Biochemist: One arginine on the target is ringed by heavy-chain side chains, including two tyrosines and a glutamate. It belongs to Gar1, a component of the H/ACA RNA-protein complex, from Methanohalophilus.

The target sequence is: MKRLGVVSHLIGGRKLIVKGSESMAFCNIKDLPRKGSAVLDKKVARIGKVSDIIGPTAQPYIVVKIFSDVPDSKIKSWIREKVYVK

The starting antibody Fv is: VH: QVQLVESGGGVVRPGRSLRLSCAASGFTFSDYSMNWVRQAPGKGLEWVAYIKYDGKIKYYRDSVKGRFTISRDDSKNTLYLQMNSLRTEDTAVYYCARENYPPDKDGYYPFTLDVWGLGTTVTVSS VL: DIVMTQSPLSLSVTPGEPASISCRSSQSLQLSPSYIPLDWYLQKPGHSPQLLIYLASKRASGVPDRFSGSGSGTEYTLKISRVEAEDVGVYYCMQTLDVPLTFGQGTKLEIK

Predicted starting complex, target first:
Amino acid sequence: MKRLGVVSHLIGGRKLIVKGSESMAFCNIKDLPRKGSAVLDKKVARIGKVSDIIGPTAQPYIVVKIFSDVPDSKIKSWIREKVYVK
Amino acid sequence: QVQLVESGGGVVRPGRSLRLSCAASGFTFSDYSMNWVRQAPGKGLEWVAYIKYDGKIKYYRDSVKGRFTISRDDSKNTLYLQMNSLRTEDTAVYYCARENYPPDKDGYYPFTLDVWGLGTTVTVSS
Amino acid sequence: DIVMTQSPLSLSVTPGEPASISCRSSQSLQLSPSYIPLDWYLQKPGHSPQLLIYLASKRASGVPDRFSGSGSGTEYTLKISRVEAEDVGVYYCMQTLDVPLTFGQGTKLEIK
């Protein structure tokens, strides 16, 4: 599992914003997480899938669409937590 | 009624320590992340520190890292700021502020500072 | 750090007239078309700050509809359609995109 970054925001529509790790700054697009990649918490629990990458190349932000079976009470626990991709 | 009340401010010499407290009432304190914000005399607002609702994640502005420690005791509904090695530039009114946790009417989590305390004054002078 | 720059720093307004305060960020704050982590606060004389606007354009509970926020990207505006005596104080924008959280310098609003 590779570190994606830290969850910074919940933006509605069951989407998380992840502030990308420093290793993502100025990366080639093919070295960034692909759309559809599974996102996991530190306990390897399923969060959702990468749906978009936004922001400047110096600081990418990753949009994650949360899986429909994740309860709302779980979503808030991820704020400012580290998250990962397979 | 939702309320935050700071205490523990005072006048101290540089190099000394103070511990600020923020007593919370009228809401479930353990559900909310909290912040300290300060305001030097005649100056603007400056964010100081953050603590997540579960107490496990903390952030500090660079000028206070290593000197200040934010903490919480949920059994006492109290937020703390331990301030060590105080400097004259730390002179300010210190506010605690609650981070909004519920979604708004449109389903967004704004993460704003929706409730502020009354403030407590810290003066660091020789 | 994201720098927030307000203008004007001081504003004197005749009661009943409109007022406009600008805030510029050193980088875009926009995470989606409808999610822009920018707040406006009012600090009345002798009081602690109070939230007016969140997510750039949404009024906090209990805030009169004469206050409105707008903007996108790096430029944001707070407008007061008709200034009242109770609106006196210092207005701050603040970004919540990234730590450290940062405020503008403040805009002091006075009545002529």

Structural biologist: That is target Arg80, numbering sequentially along each chain. Every structure and outcome here is a computational prediction about the interface, not a measurement.

Biochemist: What does heavy p.Lys52Gly/p.Tyr59Asn do in CDR-H2?

Structural biologist: It is computed to be strongly unfavorable. In the starting design, heavy Lys52 hydrogen-bonds to the backbone of target Ser77 and Ile79 and forms a salt bridge with target Glu81, while heavy Tyr59 rests against target Arg80. The variant cannot be placed reliably, and the two mutations' effects cannot be separated.

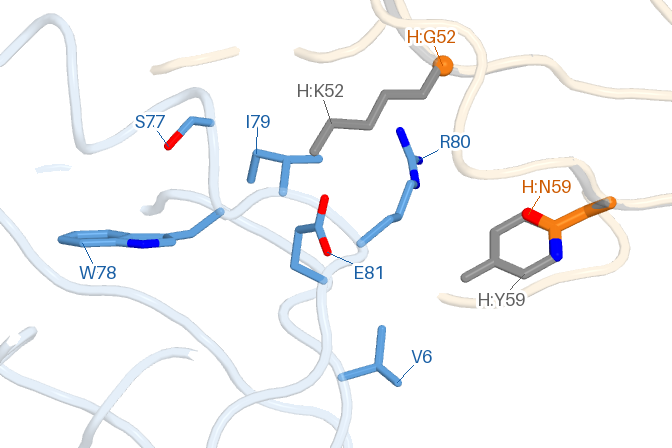
Heavy p.Lys52Gly/p.Tyr59Asn is overlaid on the earlier pose near target Arg80 and Glu81, with old side chains gray, new ones orange and target residues blue. Here and below, any dashes link polar atoms that lie close in one sampled model; the discussion ignores those that don't recur across predictions.

Biochemist: And heavy p.Ile57Tyr, in the same loop?

Structural biologist: That is computed to be unfavorable. The isoleucine lies against target Arg80 and Glu81. With tyrosine, no dependable binding geometry emerges, perhaps because the ring is too bulky.

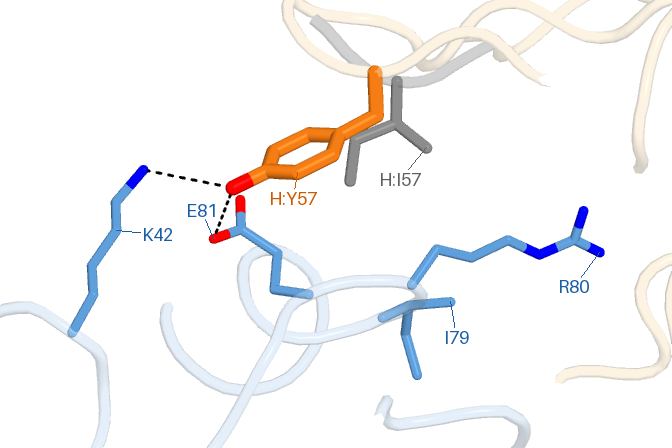
Heavy p.Ile57Tyr is shown with target Lys42, Ile79, Arg80 and Glu81.

Biochemist: How about an acid in CDR-H2, heavy p.Tyr50Glu?

Structural biologist: The computed effect is very unfavorable. Heavy Tyr50 packs against target Arg80. Glutamate could in principle pair with arginine, but the variant's placement is uncertain, suggesting that the broad aromatic surface matters more than an opposite charge.

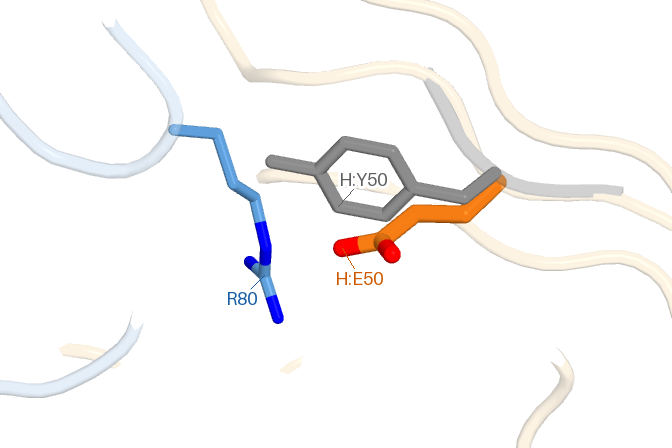
Heavy p.Tyr50Glu is overlaid on the earlier pose beside target Arg80.

Biochemist: What about heavy p.Ile57Trp?

Structural biologist: It is computed to be strongly unfavorable, again without a trustworthy pose. Tryptophan is larger than tyrosine and fares worse, which fits limited room beside target Arg80 and Glu81. The starting design remains the current lead.

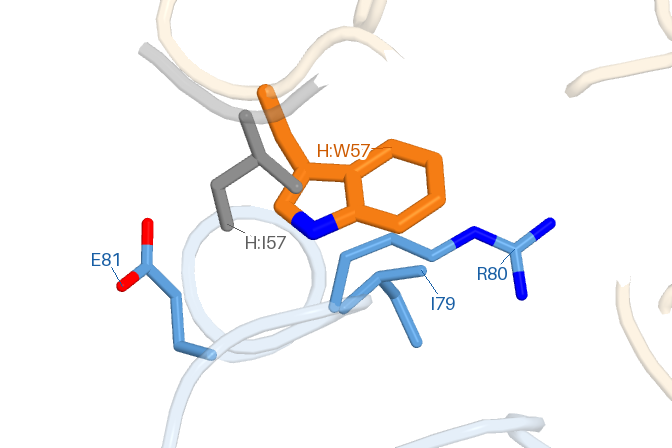
Heavy p.Ile57Trp appears with target Ile79, Arg80 and Glu81.

Biochemist: In CDR-H3, how does heavy p.Tyr109Asn fare?

Structural biologist: It is computed to be strongly favorable and becomes the current lead. Both side chains touch target Leu10, and the salt bridge from heavy Glu99 to target Arg80 disappears, so the contacts do not explain the gain.

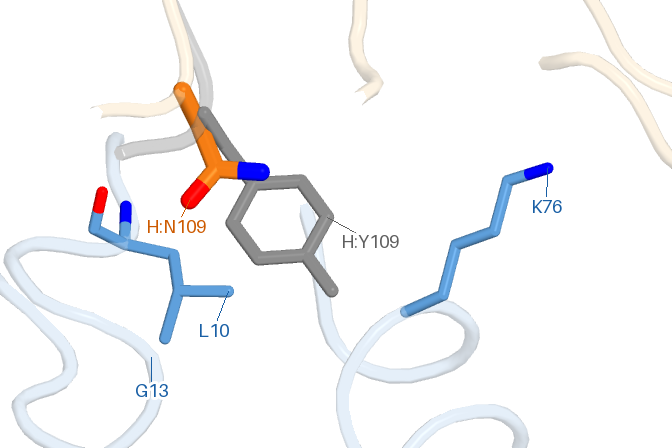
Heavy p.Tyr109Asn is shown with target Leu10, Gly13 and Lys76.

Biochemist: On that background, what does heavy p.Lys52Asn do?

Structural biologist: The computed result is very unfavorable, with no reliable pose. Asparagine can donate hydrogen bonds, but it is short and neutral. It probably cannot replace lysine's reach to the target backbone or its pairing with target Glu81.

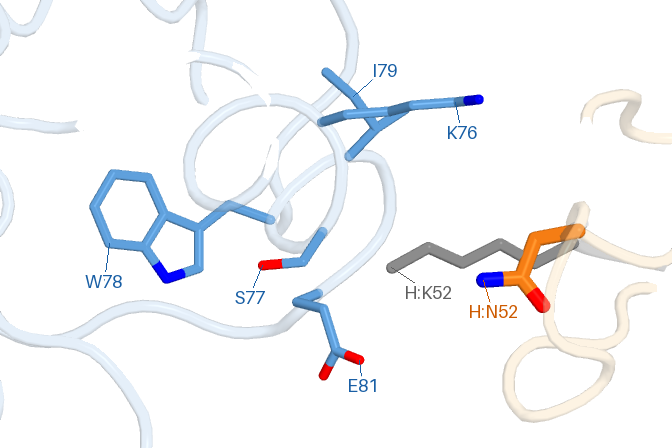
Heavy p.Lys52Asn is overlaid on the earlier pose near target Ser77, Ile79 and Glu81.

Biochemist: And light p.Thr96Trp, in CDR-L3?

Structural biologist: This too is computed to be strongly unfavorable. Light Thr96 makes a backbone hydrogen bond to target His9, whereas tryptophan only packs against it. Neighboring light Leu97 gains a backbone bond to that histidine, so the large ring may shift how the loop sits.

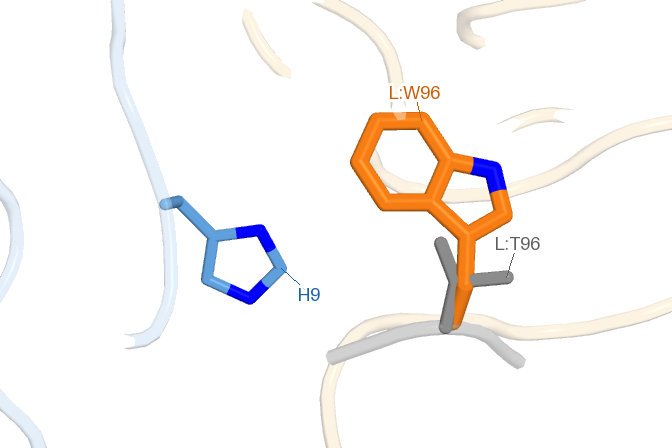
Light p.Thr96Trp appears beside target His9.

Biochemist: What happens with heavy p.Phe111Pro/light p.Tyr35Phe?

Structural biologist: Together they are computed to be highly unfavorable. In CDR-H3, heavy Phe111 contacts target His9 and Ile79, while proline only grazes His9. In CDR-L1, light Phe35 keeps the tyrosine's contacts with target His9 and Ile11 and adds Ile17, but light Leu31 loses target His9 and Ile17. Poorer packing around the histidine is a plausible cause, though neither mutation is isolated.

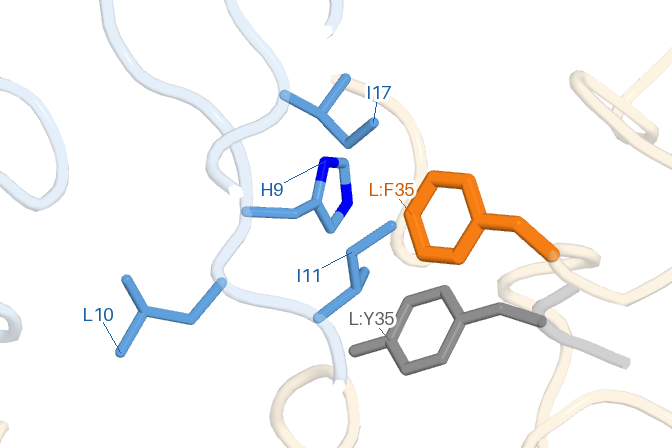
Light p.Tyr35Phe is shown with target His9, Leu10, Ile11 and Ile17.

Biochemist: And heavy p.Tyr108Glu/light p.Val99Leu?

Structural biologist: The pair is computed to be favorable, and both join the current lead. In CDR-H3, heavy position 108 trades packing against target Ile11 for a hydrogen bond to the backbone of target Gly12. In CDR-L3, the longer leucine settles against target Arg80, which valine hardly reaches. Either or both could be responsible.

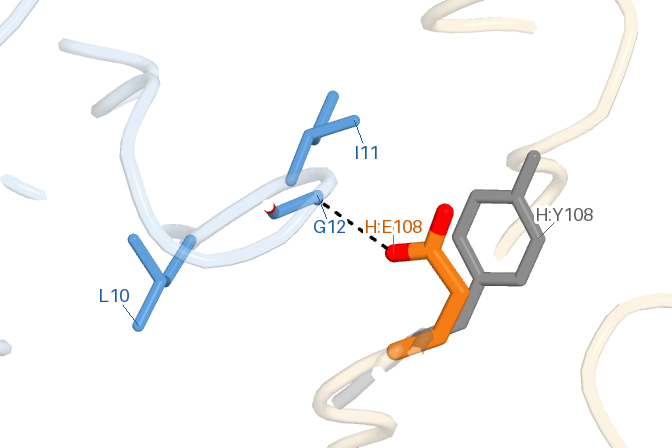
Heavy p.Tyr108Glu appears with target Leu10, Ile11 and Gly12.

Biochemist: What about light p.Lys58Asn, in CDR-L2?

Structural biologist: Its computed effect is unfavorable. Neither residue makes a consistent contact with the target. Elsewhere, target His9 gains packing from light Pro37 and a backbone hydrogen bond from light Leu97, which leaves the decline unexplained.

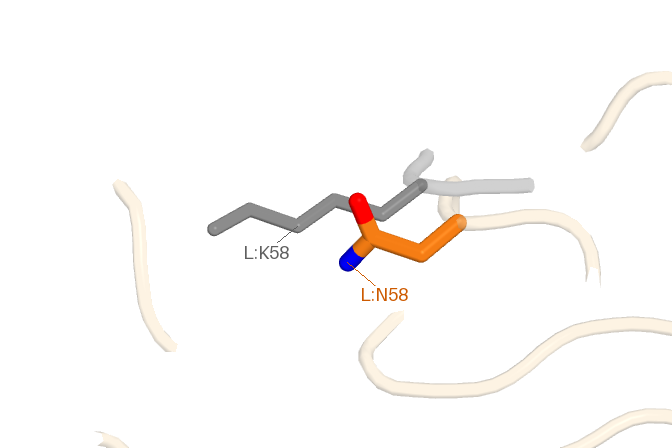
Light p.Lys58Asn is shown with no target residue close enough to draw.

Biochemist: How does heavy p.Phe111Ile compare?

Structural biologist: It is computed to be favorable and is carried forward. Isoleucine keeps the contact with target His9 but gives up Ile79. Meanwhile, heavy Asn109 gains packing and a hydrogen bond with target Lys76, and light Asp98 gains a hydrogen bond to target Tyr61. A smaller hydrophobic side chain may let the surrounding loops settle closer.

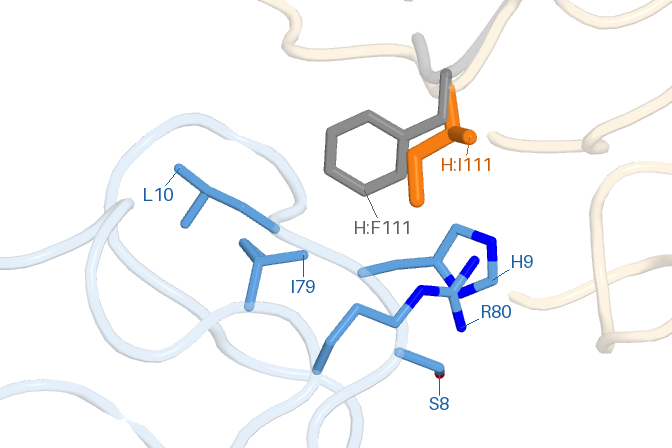
Heavy p.Phe111Ile appears with target His9, Leu10, Ile79 and Arg80.

Biochemist: What does heavy p.Lys52Val do?

Structural biologist: Against the current lead, it is computed to be unfavorable. Valine touches target Arg80 but cannot make lysine's hydrogen bonds or salt bridge. Among other shifts, heavy Tyr101 and Asn109 lose their hydrogen bonds to target Lys76, while heavy Asp31 gains one. Nonpolar packing seems a poor substitute for the charged amine.

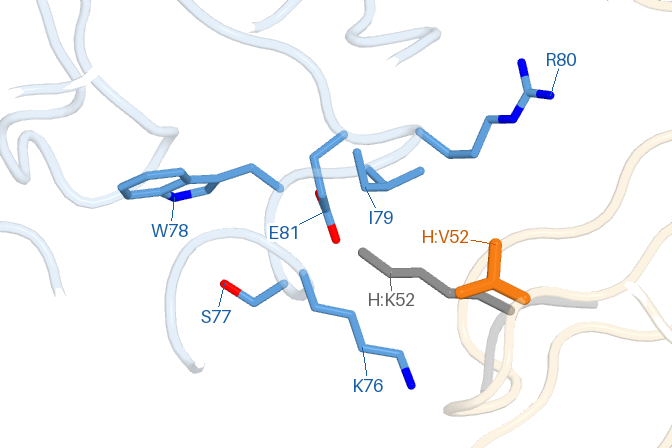
Heavy p.Lys52Val is shown with target residues Lys76 through Glu81.

Biochemist: And light p.Leu101Tyr, in CDR-L3?

Structural biologist: That is computed to be about neutral, so leucine stays. Tyrosine hydrogen-bonds to target Arg80 from a position with no lasting contact before, and heavy Ile57 also gains contact with that arginine. However, heavy Asn109 loses its hold on target Lys76, so the changes may cancel.

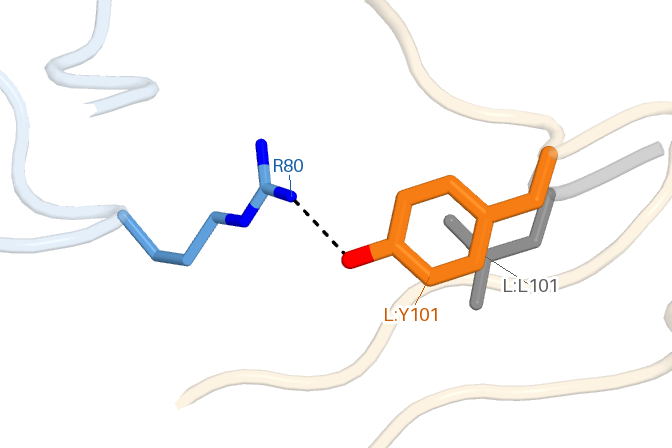
Light p.Leu101Tyr appears beside target Arg80.

Biochemist: What comes of heavy p.Tyr101Phe/light p.Leu31Tyr?

Structural biologist: The combination is computed to be strongly unfavorable. In CDR-H3, heavy position 101 loses its backbone hydrogen bond to target Lys76, although its packing extends to target Leu10 and Ile79. In CDR-L1, light position 31 keeps target Ile17 but exchanges His9 and Ile11 for Ile54 and Tyr61. Heavy Asn109 also lets go of target Lys76. Gains elsewhere, including the returning heavy Glu99 salt bridge, apparently fail to compensate, and neither mutation can be blamed alone.

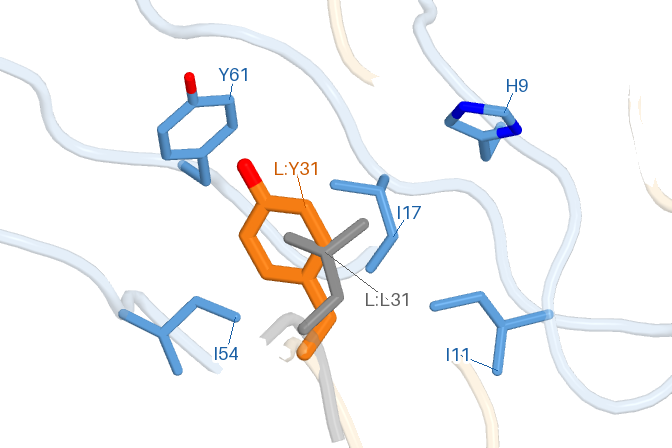
Light p.Leu31Tyr is shown with target His9, Ile11, Ile17, Ile54 and Tyr61.

Biochemist: How about heavy p.Tyr59Leu?

Structural biologist: The computed outcome is essentially unchanged, and tyrosine is kept. Leucine only brushes target Arg80, and light Asp98 loses its hydrogen bond to target Tyr61. Neither that bond nor the ring's packing appears essential here.

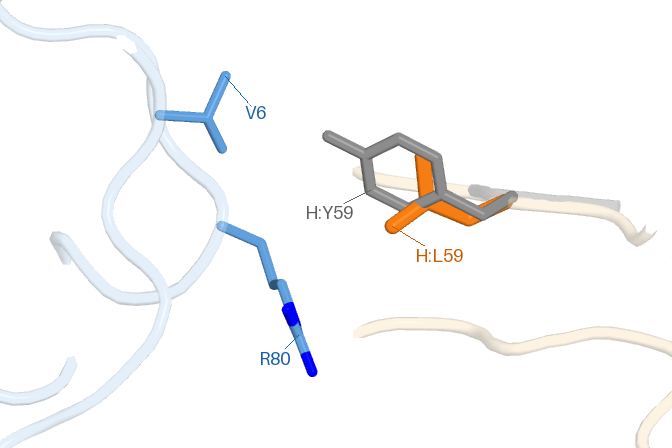
Heavy p.Tyr59Leu appears with target Val6 and Arg80.

Biochemist: Which design ranks highest overall?

Structural biologist: The one carrying heavy p.Tyr108Glu/p.Tyr109Asn/p.Phe111Ile and light p.Val99Leu. It is computed to be far more favorable than the start, with a confidently predicted interface.

Its sequence is: VH: QVQLVESGGGVVRPGRSLRLSCAASGFTFSDYSMNWVRQAPGKGLEWVAYIKYDGKIKYYRDSVKGRFTISRDDSKNTLYLQMNSLRTEDTAVYYCARENYPPDKDGENPITLDVWGLGTTVTVSS VL: DIVMTQSPLSLSVTPGEPASISCRSSQSLQLSPSYIPLDWYLQKPGHSPQLLIYLASKRASGVPDRFSGSGSGTEYTLKISRVEAEDVGVYYCMQTLDLPLTFGQGTKLEIK

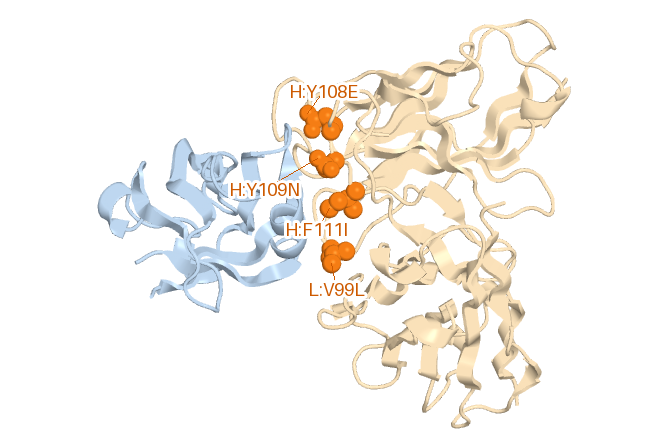
The final complex shows the target in pale blue, the binder in pale orange and side chains that differ from the start as orange spheres.

Biochemist: So what does this target want from a binder?

Structural biologist: Around target Arg80 and Glu81, the predictions favor a long, positive lysine at heavy 52, an aromatic tyrosine at heavy 50 and a compact isoleucine at heavy 57, while heavy 59 tolerates leucine. Around target His9, they favor isoleucine at heavy 111 and threonine at light 96, with light Leu31 and Tyr35 packing alongside. Small, polar asparagine is preferred at heavy 109, near target Leu10 and Lys76, and heavy Glu108 and light Leu99 are supported as a pair.

They argue against short, neutral residues at heavy 52, glutamate at heavy 50 and large rings at heavy 57 or light 96. They also suggest caution with combinations that strip packing from target His9, even when new contacts appear elsewhere.